# Fitting a minibinder to a strand edge on a DUF1259 protein

An exposed β-strand edge poses two chemical problems: its backbone needs hydrogen-bond partners, and the surrounding side chains need a complementary surface. On this target, a DUF1259 domain-containing protein from Planococcaceae, those side chains mix hydrophobic and charged groups. A 71-residue minibinder meets them with a short strand and two of its three helices. All structures and binding effects described here are computed predictions rather than measurements.

Target sequence: METLTANAAEKVKSYLDAEVEIAAGQTVVKKSREMKIFREQQCFTCIIEHDISFEKVNADGTALNRAEIFLLPEEYPSFLFAWNDFHISLPTDYRQWQQVNPHIVSVCMESVEAPEDFAARLAAAFNALEA

Starting binder sequence: SERIERERRVIETYAELFRRFADGEISEEELARLLREQIDEYAEYVGDENDDFVQLLLFMLKNSRKIRFVV

Folding the sequences together gives this model.
């Protein structure tokens, strides 16, 4: 099975507060935000679309989960702390990498675990930015 | 202030190019080409390809499906 079950997809949609779509054998989530970048007393606004996907669903309910999340440099510590502080342990195959620019950090995360667990962890990390 | 005005003009041009792409006036390939021309022109002006704004623009171009300036 290449895409999430209806039940898993509904939980992902609920956790991430975002629409869930099927594209190219993957379940994808389109989650957008505005981001304000300040330079030399000017403020530029960007529209960001996070890249979140789930594929290769196993019989045991785990999937290959991927996300690329765009953050302001000042948001990264709080986001990552909440991500790592989540009550469900990250699986041993978890991978994370990042690309840092002066104004935007891209954080990439990849795991094999239940997609609803990945989504719940991601939601907790996003919620930390709102506090 | 000449630099600040140039940065603002580059961002405004980026936003307009995305609008033209969204309206079907230019292709994705044309969008990428035109955005790169803006970067190259600004990089020549500032004389430093490692400039923070040049690097921001390159990052935006690389991620143009996911990130765009709005005016």
């Amino acid at each position: 099975m290449e895409t999430l079950t209806a039940n898993a997809a509904e939980k992902v949609k609920s956790y991430l507060d975002a629409e869930v779509e099927i594209a190219a054998g993957q379940t994808v989530v389109k989650k957008s935000r505005e981001m304000k970048i300040f330079r030399e007393q000017q403020c530029f606004t960007c529209i960001i679309e996070h890249d979140i996907s789930f594929e290769k669903v196993n019989a045991d309910g785990t999937a290959l989960n991927r996300a690329e999340i765009f953050l302001l440099p000042e948001e990264y510590p709080s986001f990552l702390f909440a991500w790592n502080d989540f009550h469900i342990s990250l699986p041993t195959d978890y991978r994370q990498w990042q690309q840092v620019n002066p104004h935007i950090v891209s954080v990439c995360m990849e795991s094999v675990e239940a997609p609803e667990d990945f989504a719940a962890r991601l939601a907790a990390a996003f919620n930390a930015l709102e506090a | 202030s000449e630099r600040i005005e140039r940065e603002r003009r580059v961002i405004e041009t980026y936003a307009e190019l995305f609008r033209r792409f969204a309206d079907g006036e230019i292709s994705e390939e044309e969008l990428a080409r035109l955005l790169r021309e803006q970067i190259d022109e600004y990089a020549e002006y500032v004389g430093d390809e490692n400039d923070d704004f040049v690097q921001l623009l390159l990052f935006m171009l690389k991620n143009s499906r996911k990130i765009r300036f709005v005016v």

Each mutant is built from and compared with the reference, the best design so far, which is initially the starting binder.

## Arginine 68 to asparagine

Arg68, in the binder's strand, lies against target Ile47 and shares a backbone hydrogen bond with it. When asparagine is introduced, the predicted complex is about as tight as before, and the reference stands. Asn68 loses the packing but keeps the hydrogen bond, suggesting that the backbone matters more here.

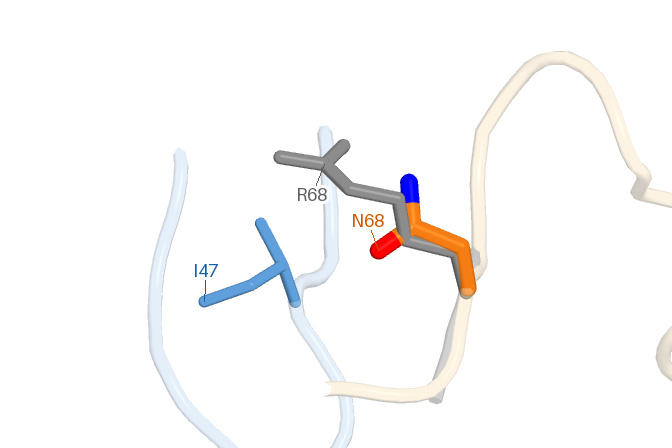
Arginine 68 to asparagine beside target Ile47, with the old side chain gray, the new one orange and the target's residues blue. Dashes in these pictures mark polar contacts in a single prediction; the description keeps to bonds found in a majority of the models.

## Phenylalanine 53 to glutamate and valine 70 to tyrosine

Binder Phe53, in helix 3, rests on target Arg39, while binder Val70, in the strand, touches target Thr45 and Ile47. With this pair, predicted binding goes down sharply, and neither is kept.

Glu53 adds a salt bridge to Arg39; Tyr70 retains the backbone bond to Thr45 but stops packing against it. Losing either the aromatic ring or the strand-favoring valine could be responsible.

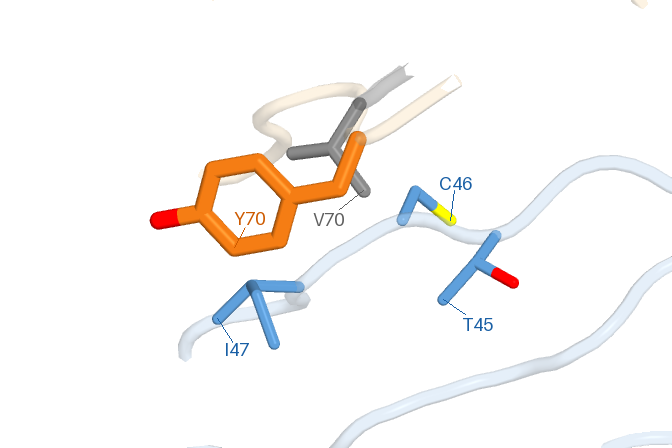
Valine 70 to tyrosine, with target Thr45, Cys46 and Ile47.

## Lysine 66 to isoleucine

Lys66 ends binder helix 3, forming salt bridges with target Asp51 and Glu68, touching target Phe70 and pairing with the backbone of target Glu49. Assuming the binder acquires isoleucine here, the complex is expected to be less stable, so lysine stays.

Ile66 packs only against target Ile48, and the Glu49 bond passes to binder Arg65. A hydrocarbon probably cannot replace a positive charge beside two carboxylates.

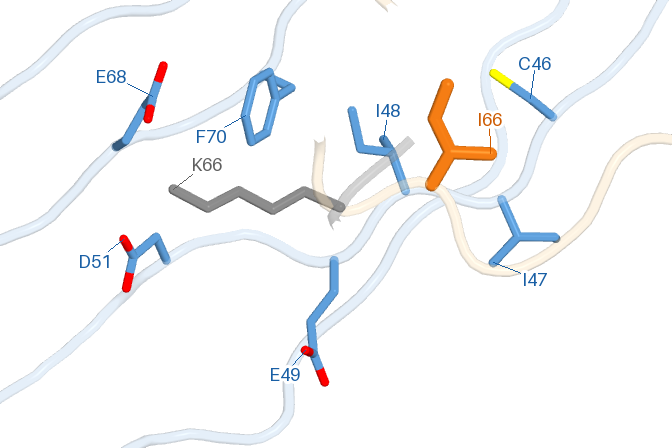
Lysine 66 to isoleucine, with target residues including Ile48, Glu49, Asp51, Glu68 and Phe70.

## Isoleucine 4 to glutamate

Ile4, in binder helix 1, meets target Gln42 through packing and a backbone hydrogen bond. Glutamate has essentially no effect on predicted binding and is not adopted. Glu4 keeps the bond, loses the packing and sits near the like-charged target Glu40, so this position appears tolerant.

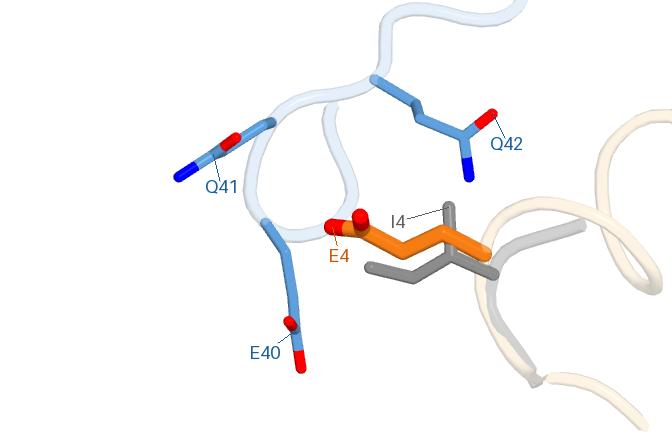
Isoleucine 4 to glutamate, with target Glu40, Gln41 and Gln42.

## Phenylalanine 59 to serine

From binder helix 3, Phe59 reaches target Phe70, Gln99, Asn101, Ile104 and Ser106. For the modelled complex, serine is a strongly affinity-reducing change, and the reference is unchanged. Ser59 only grazes Asn101 and Ile104, probably leaving unfilled the space that the ring occupies.

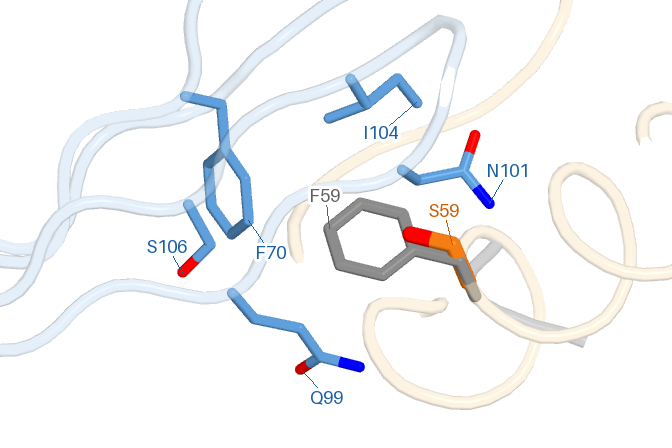
Phenylalanine 59 to serine among target Phe70, Gln99, Asn101, Ile104 and Ser106.

## Glutamate 7 to aspartate

Glu7, in binder helix 1, forms a salt bridge with target Arg39. When aspartate is introduced, the predicted complex is weaker, so glutamate remains. Asp7 preserves the bridge but lies close to target Glu40. The shorter side chain may be unable to reach its partner without incurring repulsion.

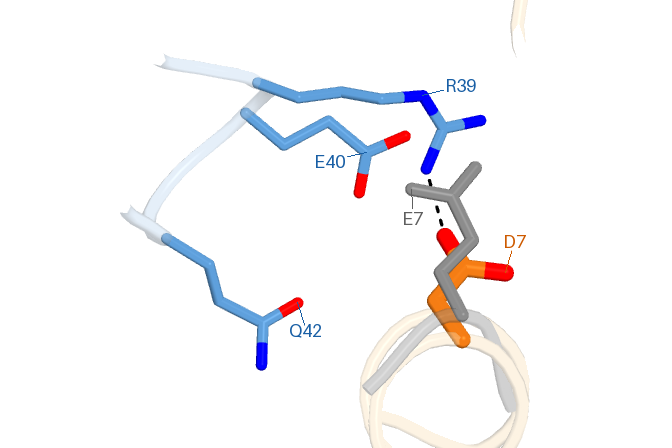
Glutamate 7 to aspartate, with target Arg39, Glu40 and Gln42.

## Isoleucine 4 to valine and arginine 65 to leucine

Binder Ile4 contacts target Gln42, while Arg65, in binder helix 3, only brushes target Glu49. With both mutations, computed binding stays put, as does the reference. Val4 shifts to target Gln41, binder Glu7 gains a hydrogen bond to Gln42, and Leu65 remains peripheral. Neither original side chain seems essential.

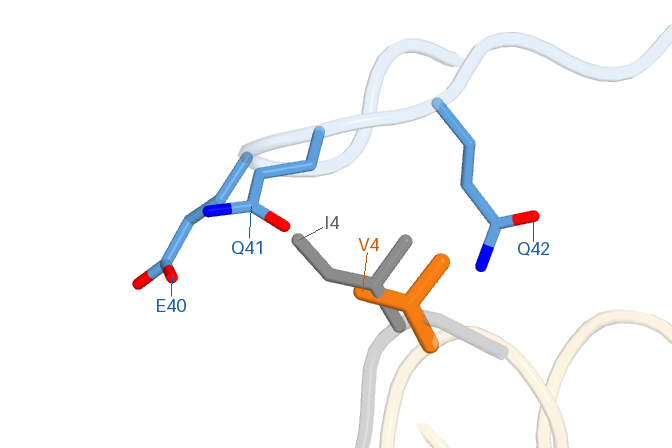
Isoleucine 4 to valine, with target Glu40, Gln41 and Gln42.

## Isoleucine 11 to methionine and isoleucine 67 to valine

Ile11, in binder helix 1, touches target Phe44; Ile67, in the binder's strand, touches target Cys46, Ile48 and Phe70. Assuming the binder acquires both mutations, the complex is predicted to be much more stable. This mutant becomes the reference.

Met11 still meets Phe44, and Val67 keeps Cys46 and Ile48 but releases Phe70. Binder Phe59 gains target Ile48 and binder Leu56 gains target Ile37, while binder Phe69 and Val70 lose target Phe44 and Thr45, respectively. Smaller valine may let helix 3 settle better, or flexible methionine may fit better; this mutant cannot separate the two.

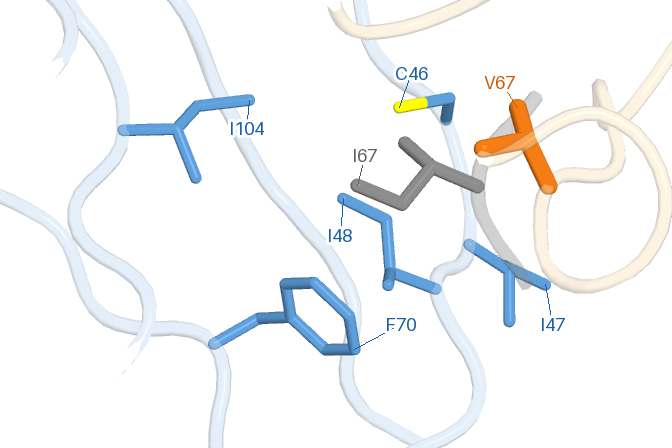
Isoleucine 67 to valine, with target Cys46, Ile47, Ile48, Phe70 and Ile104.

## Aspartate 52 to alanine

Asp52, early in binder helix 3, leans on Pro102 in a target loop. Alanine greatly weakens predicted binding and is discarded. Ala52 still touches Pro102, so the local contact does not explain the loss, although binder Phe59 slips away from target Ile48.

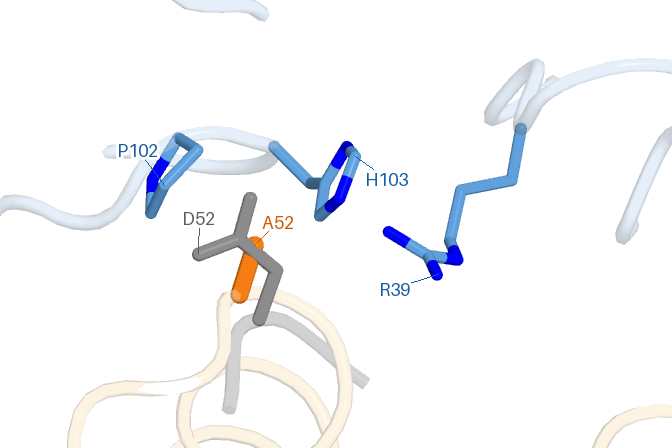
Aspartate 52 to alanine, with target Arg39, Pro102 and His103.

## Isoleucine 4 to glutamate and asparagine 63 to arginine

Binder Ile4 now lies against target Glu40 and Gln42, and Asn63, in binder helix 3, against target Phe70. For the modelled complex, this pair is strongly affinity-reducing and is not carried forward.

Glu4 again approaches Glu40. Arg63 keeps Phe70 and adds a salt bridge to target Glu68 and a hydrogen bond to target Gln99, while binder Lys62 loses its own Gln99 bond. Because Glu4 alone is neutral in the starting binder, suspicion falls on the bulky arginine disturbing its neighbors.

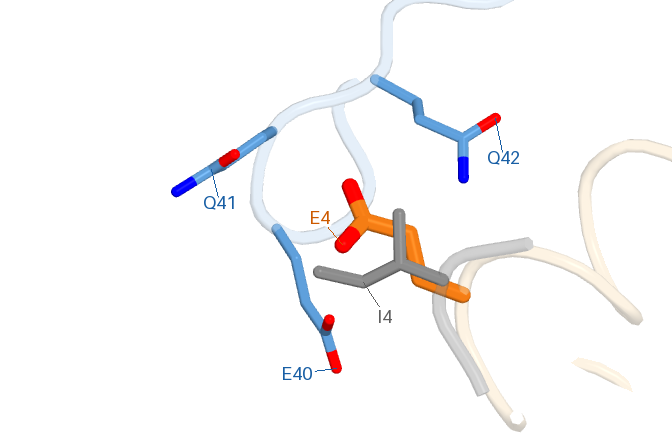
Isoleucine 4 to glutamate beside target Glu40, Gln41 and Gln42.

## Arginine 36 to glutamine and valine 67 to isoleucine

Arg36, in binder helix 2, has no lasting target contact; binder Val67 touches target Cys46 and Ile48. When both mutations are introduced, the predicted complex is much weaker, and the reference holds.

Gln36 stays off the interface and Ile67 keeps valine's partners, but binder Phe59 trades Ile48 for target Gln99 and Ser106. This hints that valine leaves useful room for the ring, though an effect of Gln36 on the fold cannot be excluded.

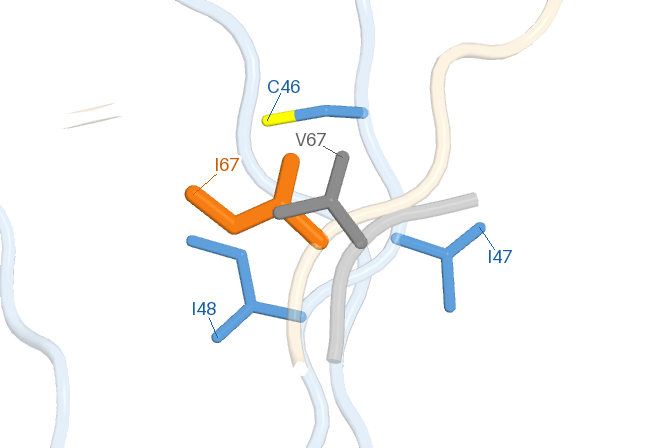
Valine 67 to isoleucine, with target Cys46, Ile47 and Ile48.

## Aspartate 52 to leucine

Binder Asp52, against target Pro102, is exchanged for a hydrophobic residue of similar shape. With leucine, predicted binding goes down, so aspartate stays. Leu52 maintains the Pro102 contact. Since alanine also falls short, the carboxylate itself may matter, perhaps by stabilizing the start of the helix.

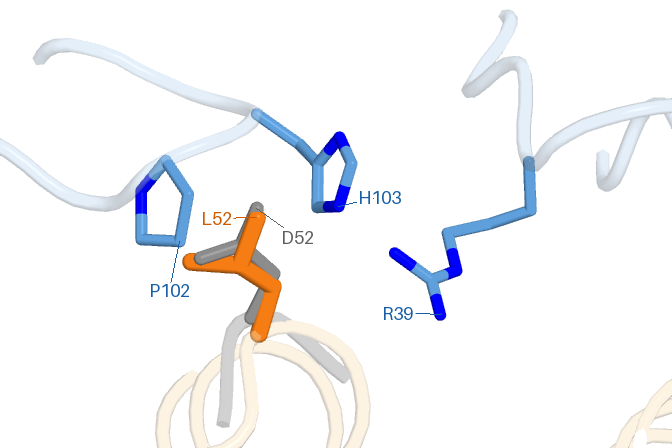
Aspartate 52 to leucine, with target Arg39, Pro102 and His103.

## Tyrosine 42 to phenylalanine

Tyr42, in binder helix 2, makes no persistent contact with the target. Assuming the binder acquires phenylalanine here, the complex is expected to be less stable, and tyrosine is retained. Phe42 is likewise off the interface, yet contacts shift along the binder's strand and binder Phe59 loses target Ile48. The missing hydroxyl presumably acts indirectly.

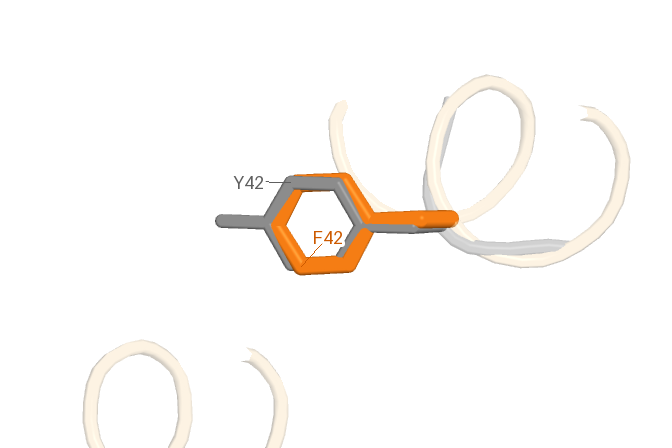
Tyrosine 42 to phenylalanine, with no target residue near enough to draw.

## Methionine 60 to phenylalanine

In the reference, Met60 of binder helix 3 only skims target Cys46. Phenylalanine improves predicted binding, and this mutant becomes the reference.

Phe60 packs against Cys46, which binder Val67 relinquishes, and binder Val70 regains its packing and backbone bond with target Thr45. The rigid ring probably covers this hydrophobic spot more fully than methionine does.

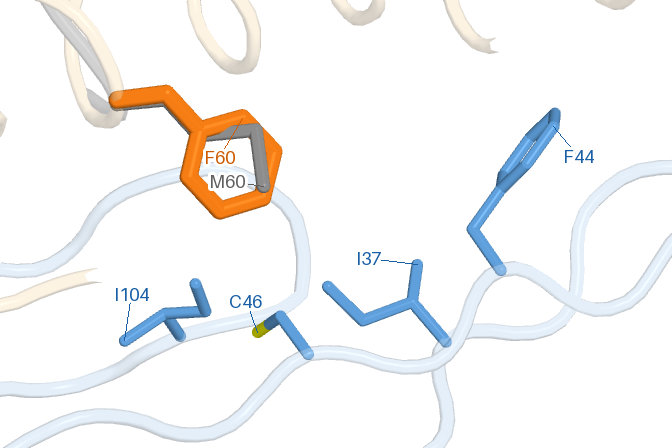
Methionine 60 to phenylalanine, with target Ile37, Phe44, Cys46 and Ile104.

## Isoleucine 4 to alanine

Binder Ile4 still touches target Glu40 and Gln42, with a backbone hydrogen bond to the latter. For the modelled complex, alanine is a roughly affinity-neutral change and is not adopted. Ala4 moves to target Gln41, and new hydrogen bonds from binder Ser1 to Gln41 and binder Arg8 to Gln42 may compensate.

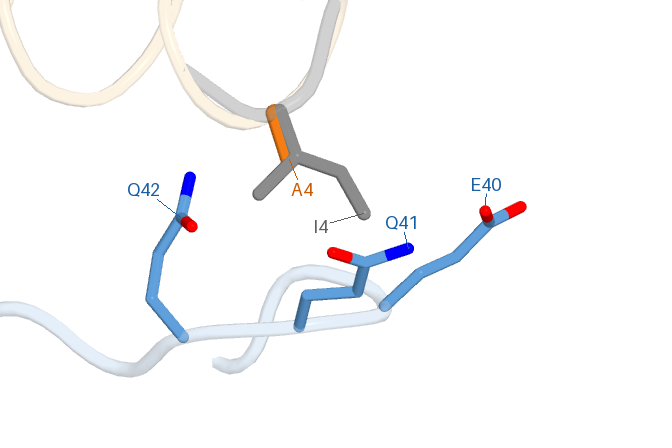
Isoleucine 4 to alanine, with target Glu40, Gln41 and Gln42.

## Isoleucine 4 to alanine and glutamate 41 to leucine

Binder Ile4 contacts target Glu40 and Gln42, whereas Glu41, in binder helix 2, has no regular target partner. When both mutations are introduced, the predicted complex is about as tight, and the reference stands. Ala4 touches target Gln41 and keeps the backbone bond to Gln42, while Leu41 stays clear, again suggesting that position 4 needs little bulk.

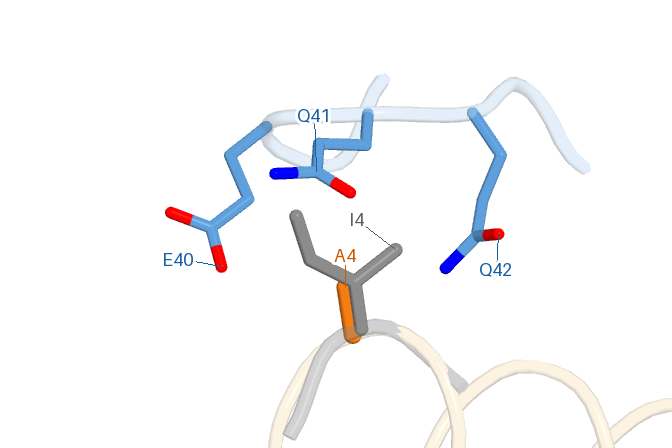
Isoleucine 4 to alanine beside target Glu40, Gln41 and Gln42.

## The resulting binder

The best design carries isoleucine 11 to methionine, methionine 60 to phenylalanine and isoleucine 67 to valine. It is predicted to bind far better than the starting binder, and its interface is modelled with confidence.

Final binder sequence: SERIERERRVMETYAELFRRFADGEISEEELARLLREQIDEYAEYVGDENDDFVQLLLFFLKNSRKVRFVV

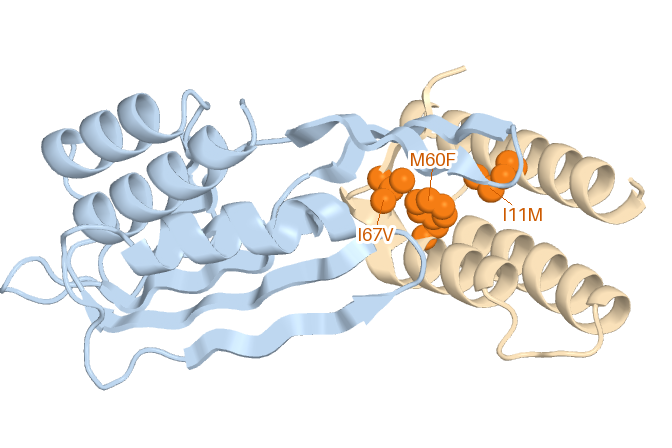
The whole final complex, with the target pale blue, the binder pale orange and side chains that differ from the start as orange spheres.

## What this target wants from a binder

The predictions favor backbone pairing from binder positions 66, 68 and 70 to target Glu49, Ile47 and Thr45, supported by closely fitted hydrophobic side chains. On the binder, that means an aromatic ring at 59 against target Ile48, Phe70 and Ile104, another at 60 over target Cys46, and methionine at 11 together with compact valine at 67.

Around this core, they favor keeping binder Lys66 near target Glu68, the full reach of binder Glu7 toward target Arg39, and binder Asp52 beside target Pro102. Binder positions 4, 65 and 68 tolerate the replacements tried, except where Glu4 accompanies Arg63.

The predictions argue against that pair, against Glu53 combined with Tyr70, and against a small polar residue at 59 or hydrophobic replacements at 52 and 66. They also favor retaining binder Tyr42, although it lies off the interface. An added salt bridge is no guarantee of better predicted binding at this site.